User: The target is a bacterial addiction module antidote protein of the HigA family: MSQDKLKPVHPGEILLEGFLRPMHLSQNQMALALRVPARRINAIVHGKRRITTDTALRLARYFDMSPRFWLGLQMDYDLDVAEDEIGDRLSQEVVAIATKPL

The starting minibinder is: ISPLEFLEAGANVLEALKNKYRPSEKLIRYASFIQDLIKDIEDNIEFYTPEYRKKVKKIKKRVKRLKKELKKGVRERRQ

Modelled complex:
């Protein structure tokens, strides 16, 4: 499989495709409901801005769901990006704690 | 939008994103969110017609299969 060539999905695309589009909500409508600038929602949807804790809490309140959903999406994305960028170097720099002496 | 319509759209979105992006915990998390919504319907099953229940069951099977494939993809990527 060529899954390693594919990009990781950004949380903003899950927001757009999984919530806004099915619910027929515009980015402007959501920005107004969340009391945030529309440019913040646009940047998140286009993958240019992370979901901060503040945004996660507002989204959770608006959609009546756990903020852990949004923070978890962001955490998973941050890990995917970091592993792609420094995974090989990290494995050379940090030796895992050995199970044999401990 | 009705709960059934949202579930069907969610399954379609899950499948589309699975085909476009690498398997990841993010997509598994979205699949789990859809499963939680289905569980809410099942916990209140008496308020739904048999026809509605059949449609929900079909979506449930679809999401379970997609989630299983995503989990397999994540395991294979880590190996």
């Amino acid at each position: 499989m060529s899954q390693d060539k594919l990009k990781p999905v950004h949380p903003g695309e899950i927001l757009l495709e999984g919530f806004l589009r099915p619910m027929h909500l515009s980015q402007n409508q959501m920005a107004l409901a969340l009391r945030v600038p529309a440019r913040r929602i646009n940047a998140i949807v286009h993958g240019k801005r992370r979901i901060t804790t503040d945004t996660a809490l507002r989204l959770a309140r608006y959609f009546d769901m756990s903020p852990r959903f949004w923070l978890g999406l962001q955490m998973d994305y941050d890990l995917d990006v970091a592993e792609d960028e420094i995974g090989d170097r990290l494995s050379q720099e940090v030796v895992a704690i050995a199970t044999k002496p401990l | 939008i009705s709960p059934l319509e949202f579930l069907e759209a969610g399954a379609n979105v899950l499948e589309a994103l699975k085909n476009k992006y690498r398997p990841s915990e993010k997509l598994i998390r979205y699949a789990s969110f859809i499963q939680d919504l289905i569980k809410d319907i099942e916990d209140n099953i008496e308020f739904y017609t048999p026809e509605y229940r059949k449609k929900v069951k079909k979506i449930k099977k679809r999401v379970k299969r997609l989630k299983k494939e995503l989990k397999k993809g994540v395991r294979e990527r880590r190996q």

Where does it sit?

Expert: Its first two helices cover a hydrophobic patch including target V9, I14, F19, M65 and F69, while basic side chains meet target E13, D76, D80 and D84. All structures and outcomes here are predictions, so experiments might show something different.

User: What do F6W and A9R do?

Expert: This mutant is inferior to the start by the score. Binder W6 keeps target M23 but trades P22 for F19, while R9 adds hydrogen bonds to target H24 and the P22 backbone. These contacts don't explain the decline.

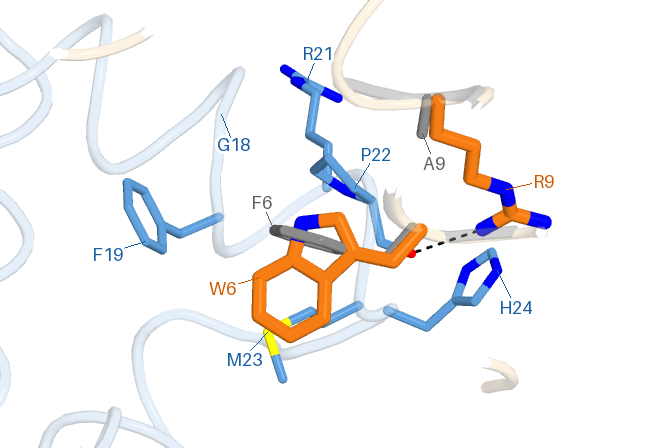
F6W and A9R near target F19, P22, M23 and H24, with old side chains gray, new ones orange and target residues blue. These views use one predicted model apiece and draw its polar contacts as dashes; the text goes by what most predictions agree on, which may be fewer bonds.

User: What about G10N with E25D?

Expert: The pair is predicted to stabilize the complex, and this becomes the working design. Where glycine had no steady contact, N10 hydrogen-bonds to the backbone of target G18. The shorter D25 still lies against target D76, close to a like charge. The new bond is the likelier benefit, though neither mutation is isolated.

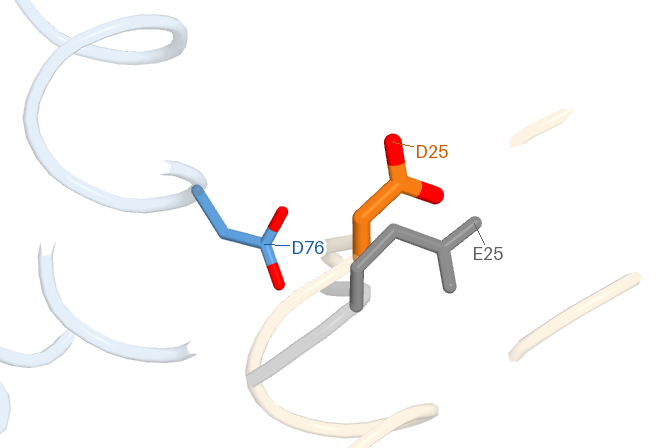
E25D beside target D76.

User: And L17A with Y21A, on that background?

Expert: The score rates it inferior, so the working design stays. The alanines give up most packing around target V9, E13 and I14, along with Y21's hydrogen bond to E13. They are probably too short to cover this surface.

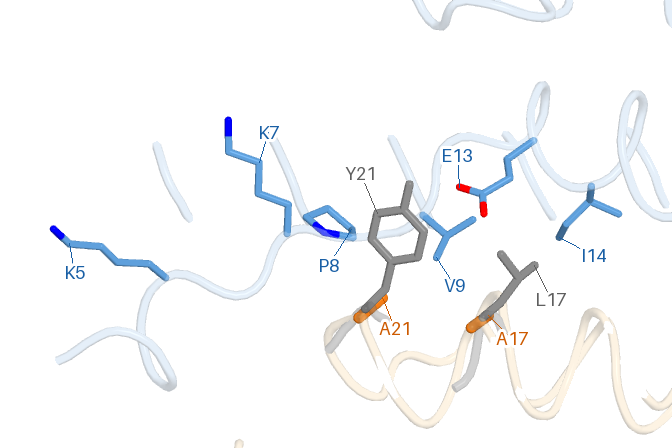
L17A and Y21A near target P8, V9, E13 and I14.

User: How do S24H and R29W fare?

Expert: The mutant is far inferior by the score, and its placement is too uncertain to read contacts from. Binder S24 only grazed the target, but R29 paired with target D76 and hydrogen-bonded to the G72 backbone. Tryptophan cannot form that salt bridge, which may contribute.

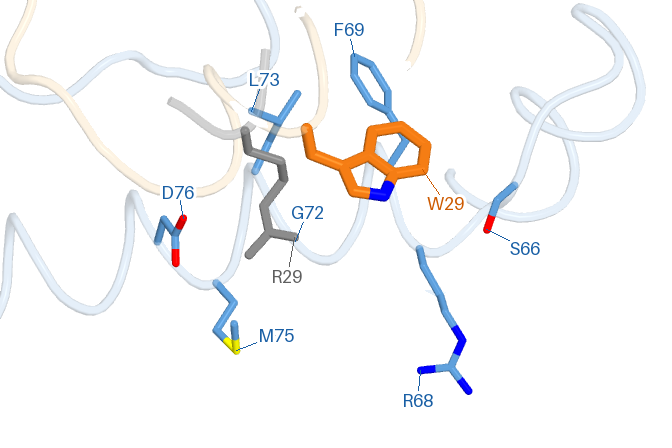
R29W with target F69, G72, L73 and D76.

User: What happens with L17K and K18W?

Expert: They are predicted to destabilize the complex greatly. K17 loses leucine's packing against target I14 and pairs with E13, while binder K20 loses its own bridge to that acid. Position 18 has no steady contact before or after, so the size of the drop is unexplained.

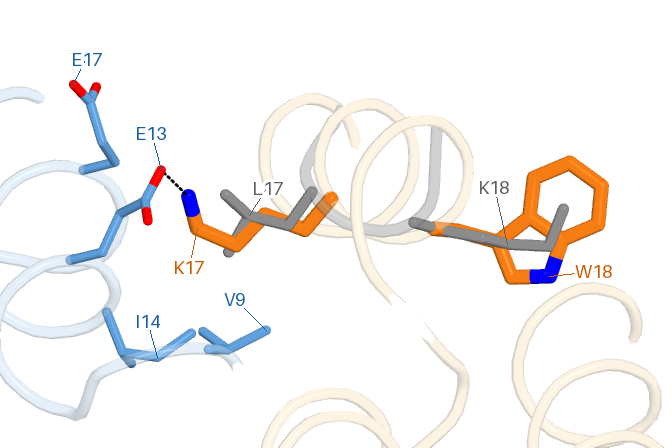
L17K and K18W with target V9, E13, I14 and E17.

User: And R22Y with F33R?

Expert: This is far inferior by the score, with no reliable bound arrangement. Binder R22 had paired with target D84, and F33 had rested against target F19, M65 and F69. Losing the salt bridge or putting a charge into that hydrophobic patch could each be costly.

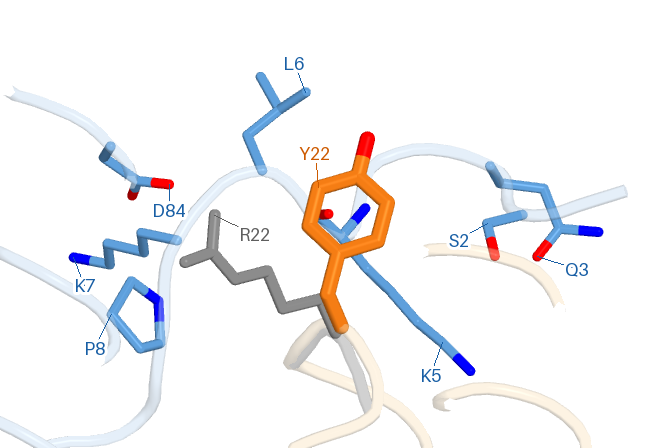
R22Y, laid onto the earlier design's pose, near target L6, K7, P8 and D84.

User: What do K20E and D25N change?

Expert: The score is about level, and neither is kept. E20 turns a salt bridge with target E13 into a meeting of like charges, while N25 removes such a meeting at target D76. The effects may cancel, or both may be small.

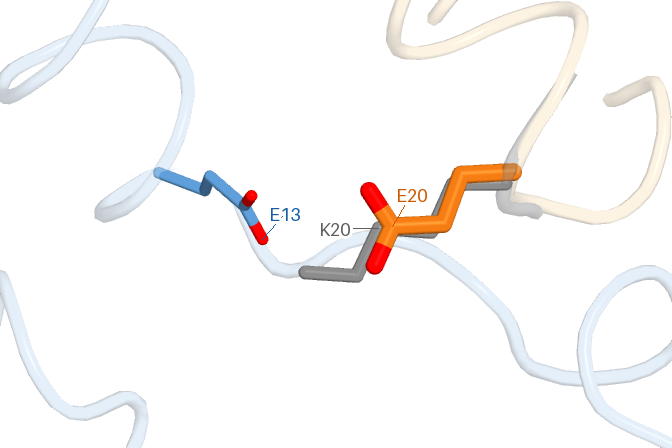
K20E beside target E13.

User: How about L17F with K26A?

Expert: This mutant is superior by the score and becomes the working design. F17 keeps target V9, E13 and I14 and also reaches E17. A26 retains a backbone hydrogen bond to target D76 but sheds lysine's packing and its bridge to D80, which binder R77 now engages. Broader packing or relief of a crowded lysine could each help.

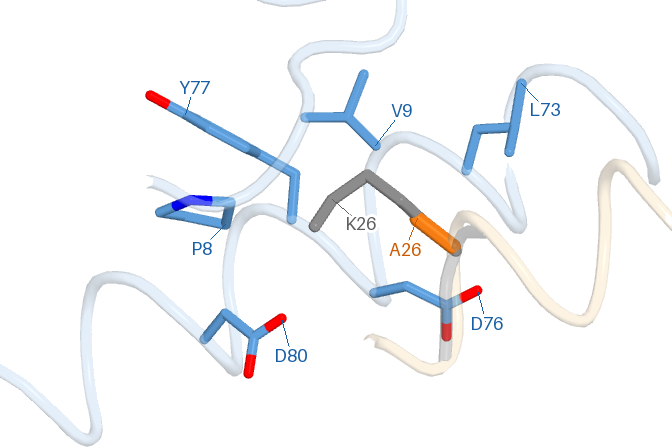
K26A near target V9, L73, D76, Y77 and D80.

User: From there, what do F17L and R22K do?

Expert: Predicted stability hardly moves, so the working design stands. Leucine loses target I14 and E17, while K22 keeps the contacts along target L6 to P8 and pairs with both D80 and D84. Unless these changes offset each other, the ring at 17 adds little.

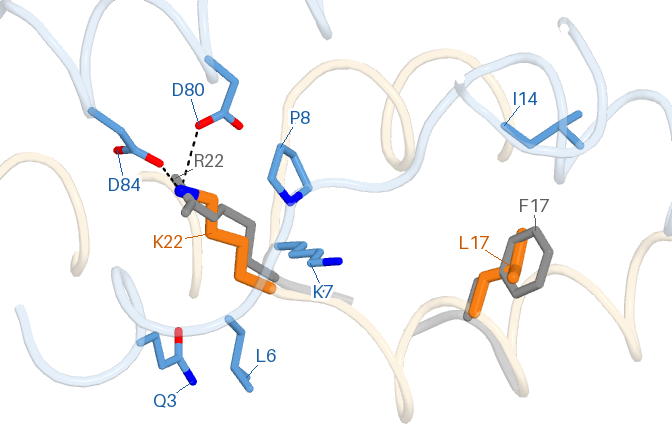
F17L and R22K near target K7, P8, I14, D80 and D84.

User: And S24R with R29S?

Expert: A large destabilization is predicted. In the binder's loop, R24 gains salt bridges to target D80 and E83, but S29 loses arginine's hold on target G72, L73 and D76. Both mutants lacking R29 fare badly, suggesting it matters, though both also replace S24.

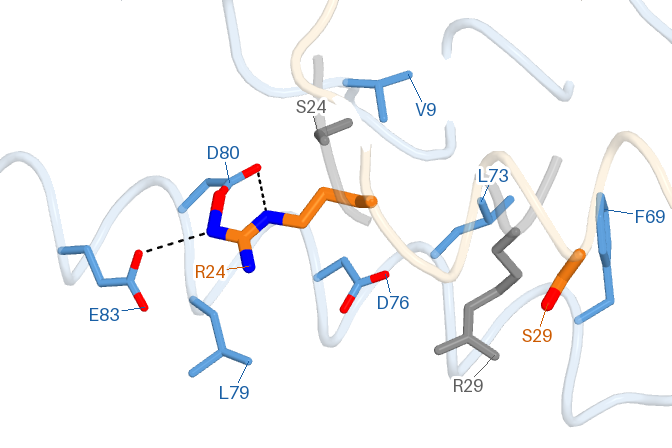
S24R and R29S near target F69, L73, D76, D80 and E83.

User: What about A26E and R77L?

Expert: The score is essentially unchanged, and neither carries forward. E26 adds packing against target V9, P11, I14 and L73, while L77 in the third helix gives up the bridge to target D80. Position 26 evidently has room for a longer side chain, arguing against simple crowding by the earlier lysine.

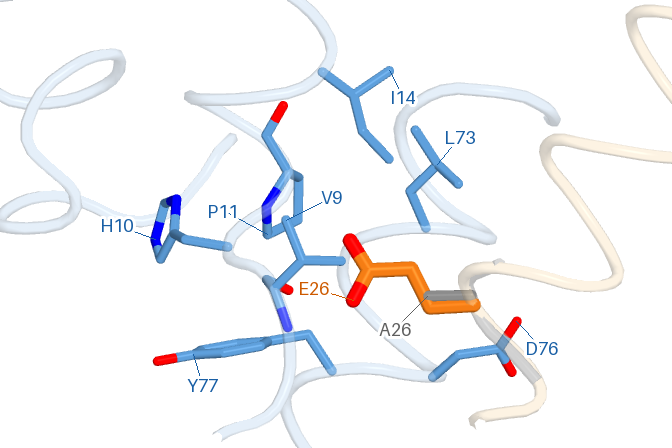
A26E near target V9, P11, I14 and L73.

User: And D40E with R78K?

Expert: They leave predicted stability about where it was. Both preserve charge, and neither binder position steadily touches the target before or after.

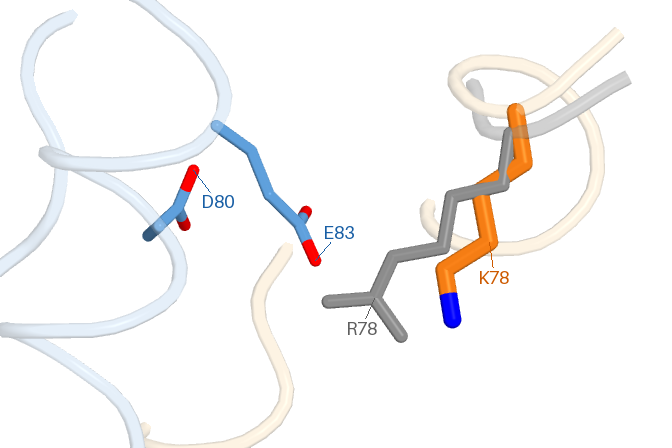
R78K with target D80 and E83.

User: How do D25Y and Y30L fare?

Expert: The mutant roughly ties with the working design. Y25 lies against target D76 without a repelling charge, while L30 only brushes target I14 and F69, where tyrosine had packed. A gain may be masking a loss.

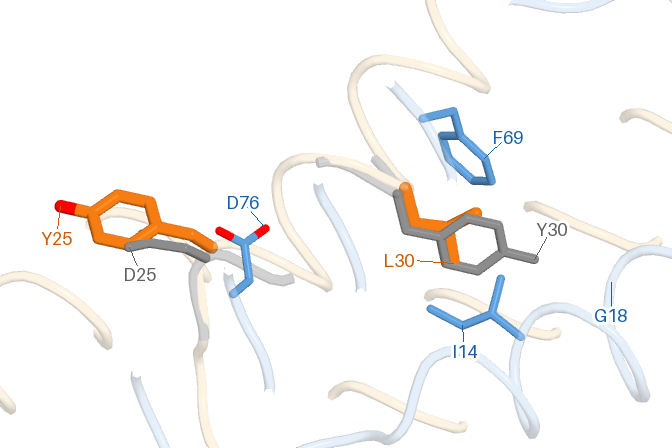
D25Y and Y30L near target I14, F69 and D76.

User: What happens with R22K and I28L?

Expert: The score shows no real change. K22 loses the hydrogen bond to the backbone of target L6 but keeps the backbone pairing with K7 and the bridge to D84, so lysine seems an adequate substitute. Neither side chain at binder position 28 makes steady contact.

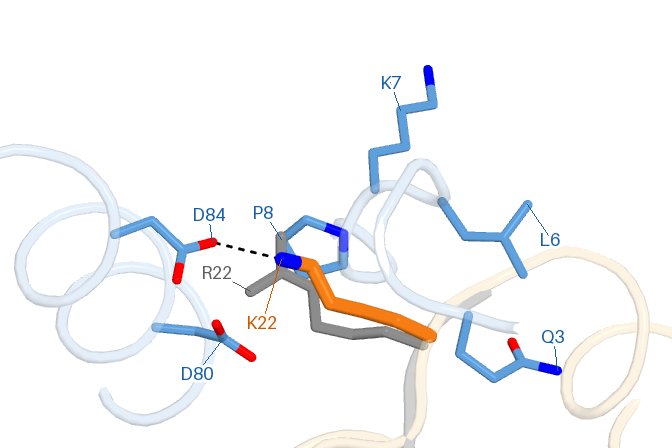
R22K near target L6, K7, P8 and D84.

User: And D25A with F33I?

Expert: These are predicted to be about neutral. A25 still touches target D76, without the like charge. I33 loses target F19 but keeps M65 and F69, so a smaller hydrophobic residue may suffice, at least alongside A25.

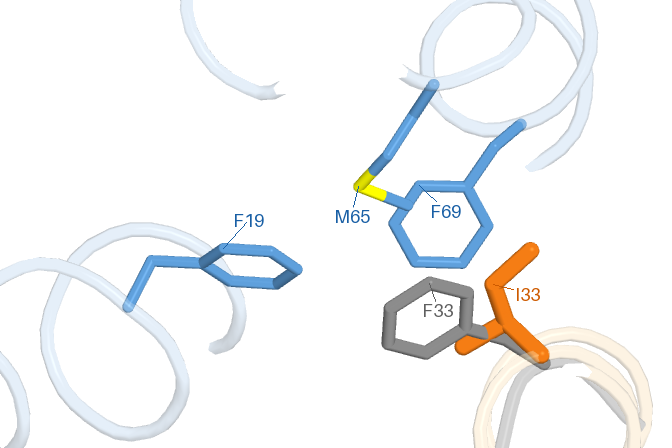
F33I near target F19, M65 and F69.

User: What do K20R and F47K do?

Expert: The score stays about the same. Arginine at 20, like lysine in the working design, only skims target L6 and E13, and binder position 47 has no lasting contact either way.

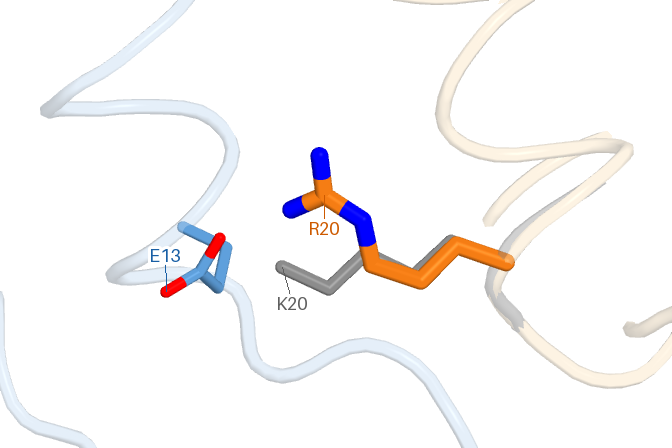
K20R beside target E13.

User: How about F17L with R22Q?

Expert: Predicted stability is comparable. L17 retains only target E13, with which binder K20 pairs again. Q22 loses the bridge to target D84 but preserves the packing along L6 to P8 and the backbone bond to K7, suggesting that charge at 22 is dispensable.

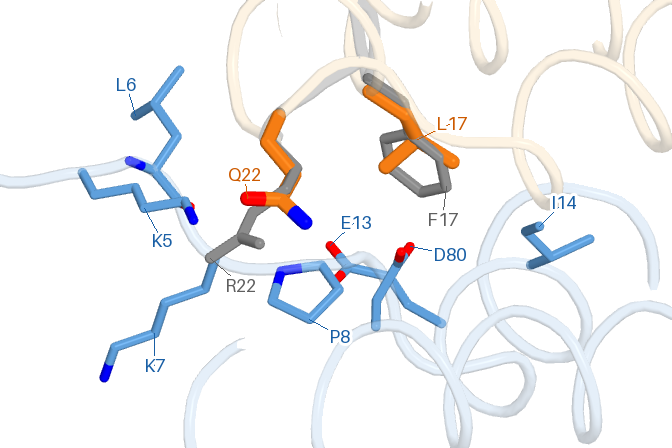
F17L and R22Q near target L6, K7, P8 and E13.

User: And F17R with A26G?

Expert: This mutant is on a par by the score. R17 exchanges hydrophobic packing for salt bridges to target E13 and E17, and G26 keeps the backbone bond to target D76. Positive charge at 17 is therefore unlikely to explain the L17K and K18W result by itself.

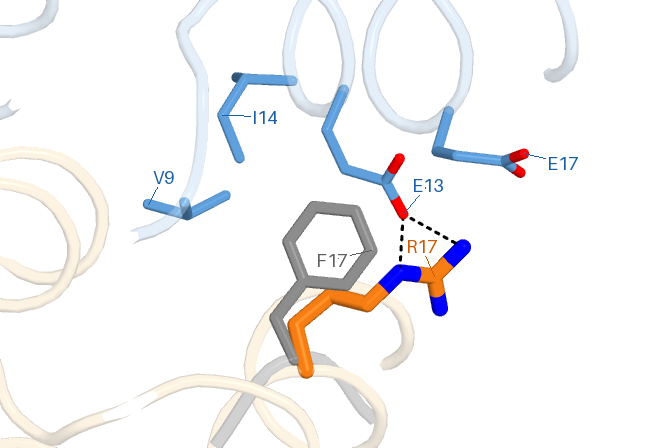
F17R near target V9, E13, I14 and E17.

User: Which design is best overall?

Expert: The working design carrying G10N, E25D, L17F and K26A is far superior to the start by the score, and its interface is confidently predicted. Its sequence is: ISPLEFLEANANVLEAFKNKYRPSDALIRYASFIQDLIKDIEDNIEFYTPEYRKKVKKIKKRVKRLKKELKKGVRERRQ

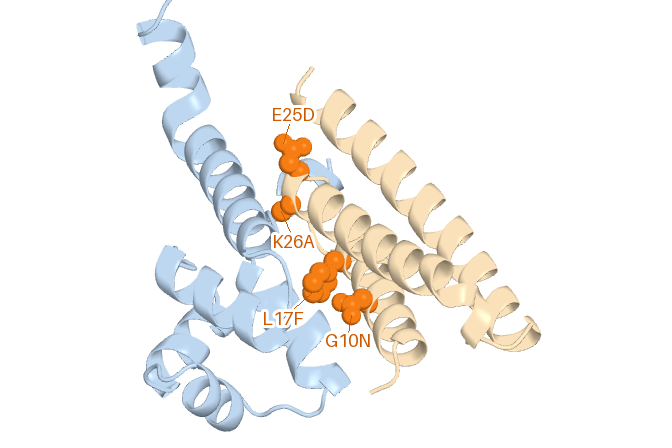
The final complex, with the target pale blue, the binder pale orange and side chains that differ from the start as orange spheres.

User: What does this target want from a binder?

Expert: The predictions favor hydrophobic coverage edged with polar contacts, though paired mutations leave individual roles inferred. On the first helix, they favor asparagine at 10 to bond with the backbone of target G18. They also favor substantial side chains at 17 and 21 around target V9 and E13, such as phenylalanine or leucine followed by tyrosine. Loop position 22 follows target L6 to P8 and accepts arginine, lysine or glutamine.

On the second helix, they favor arginine at 29 facing target D76, with serine retained at 24 just before the helix, and hydrophobic residues at 30 and 33 near target F69. Position 26 accepts alanine, glycine or glutamate, so removing lysine may matter more than what replaces it. Position 25 is permissive.

They disfavor shrinking 17 and 21 together, replacing S24 and R29 together, and the pairs L17K with K18W, R22Y with F33R, and F6W with A9R. Extra salt bridges or hydrogen bonds do not by themselves guarantee greater predicted stability.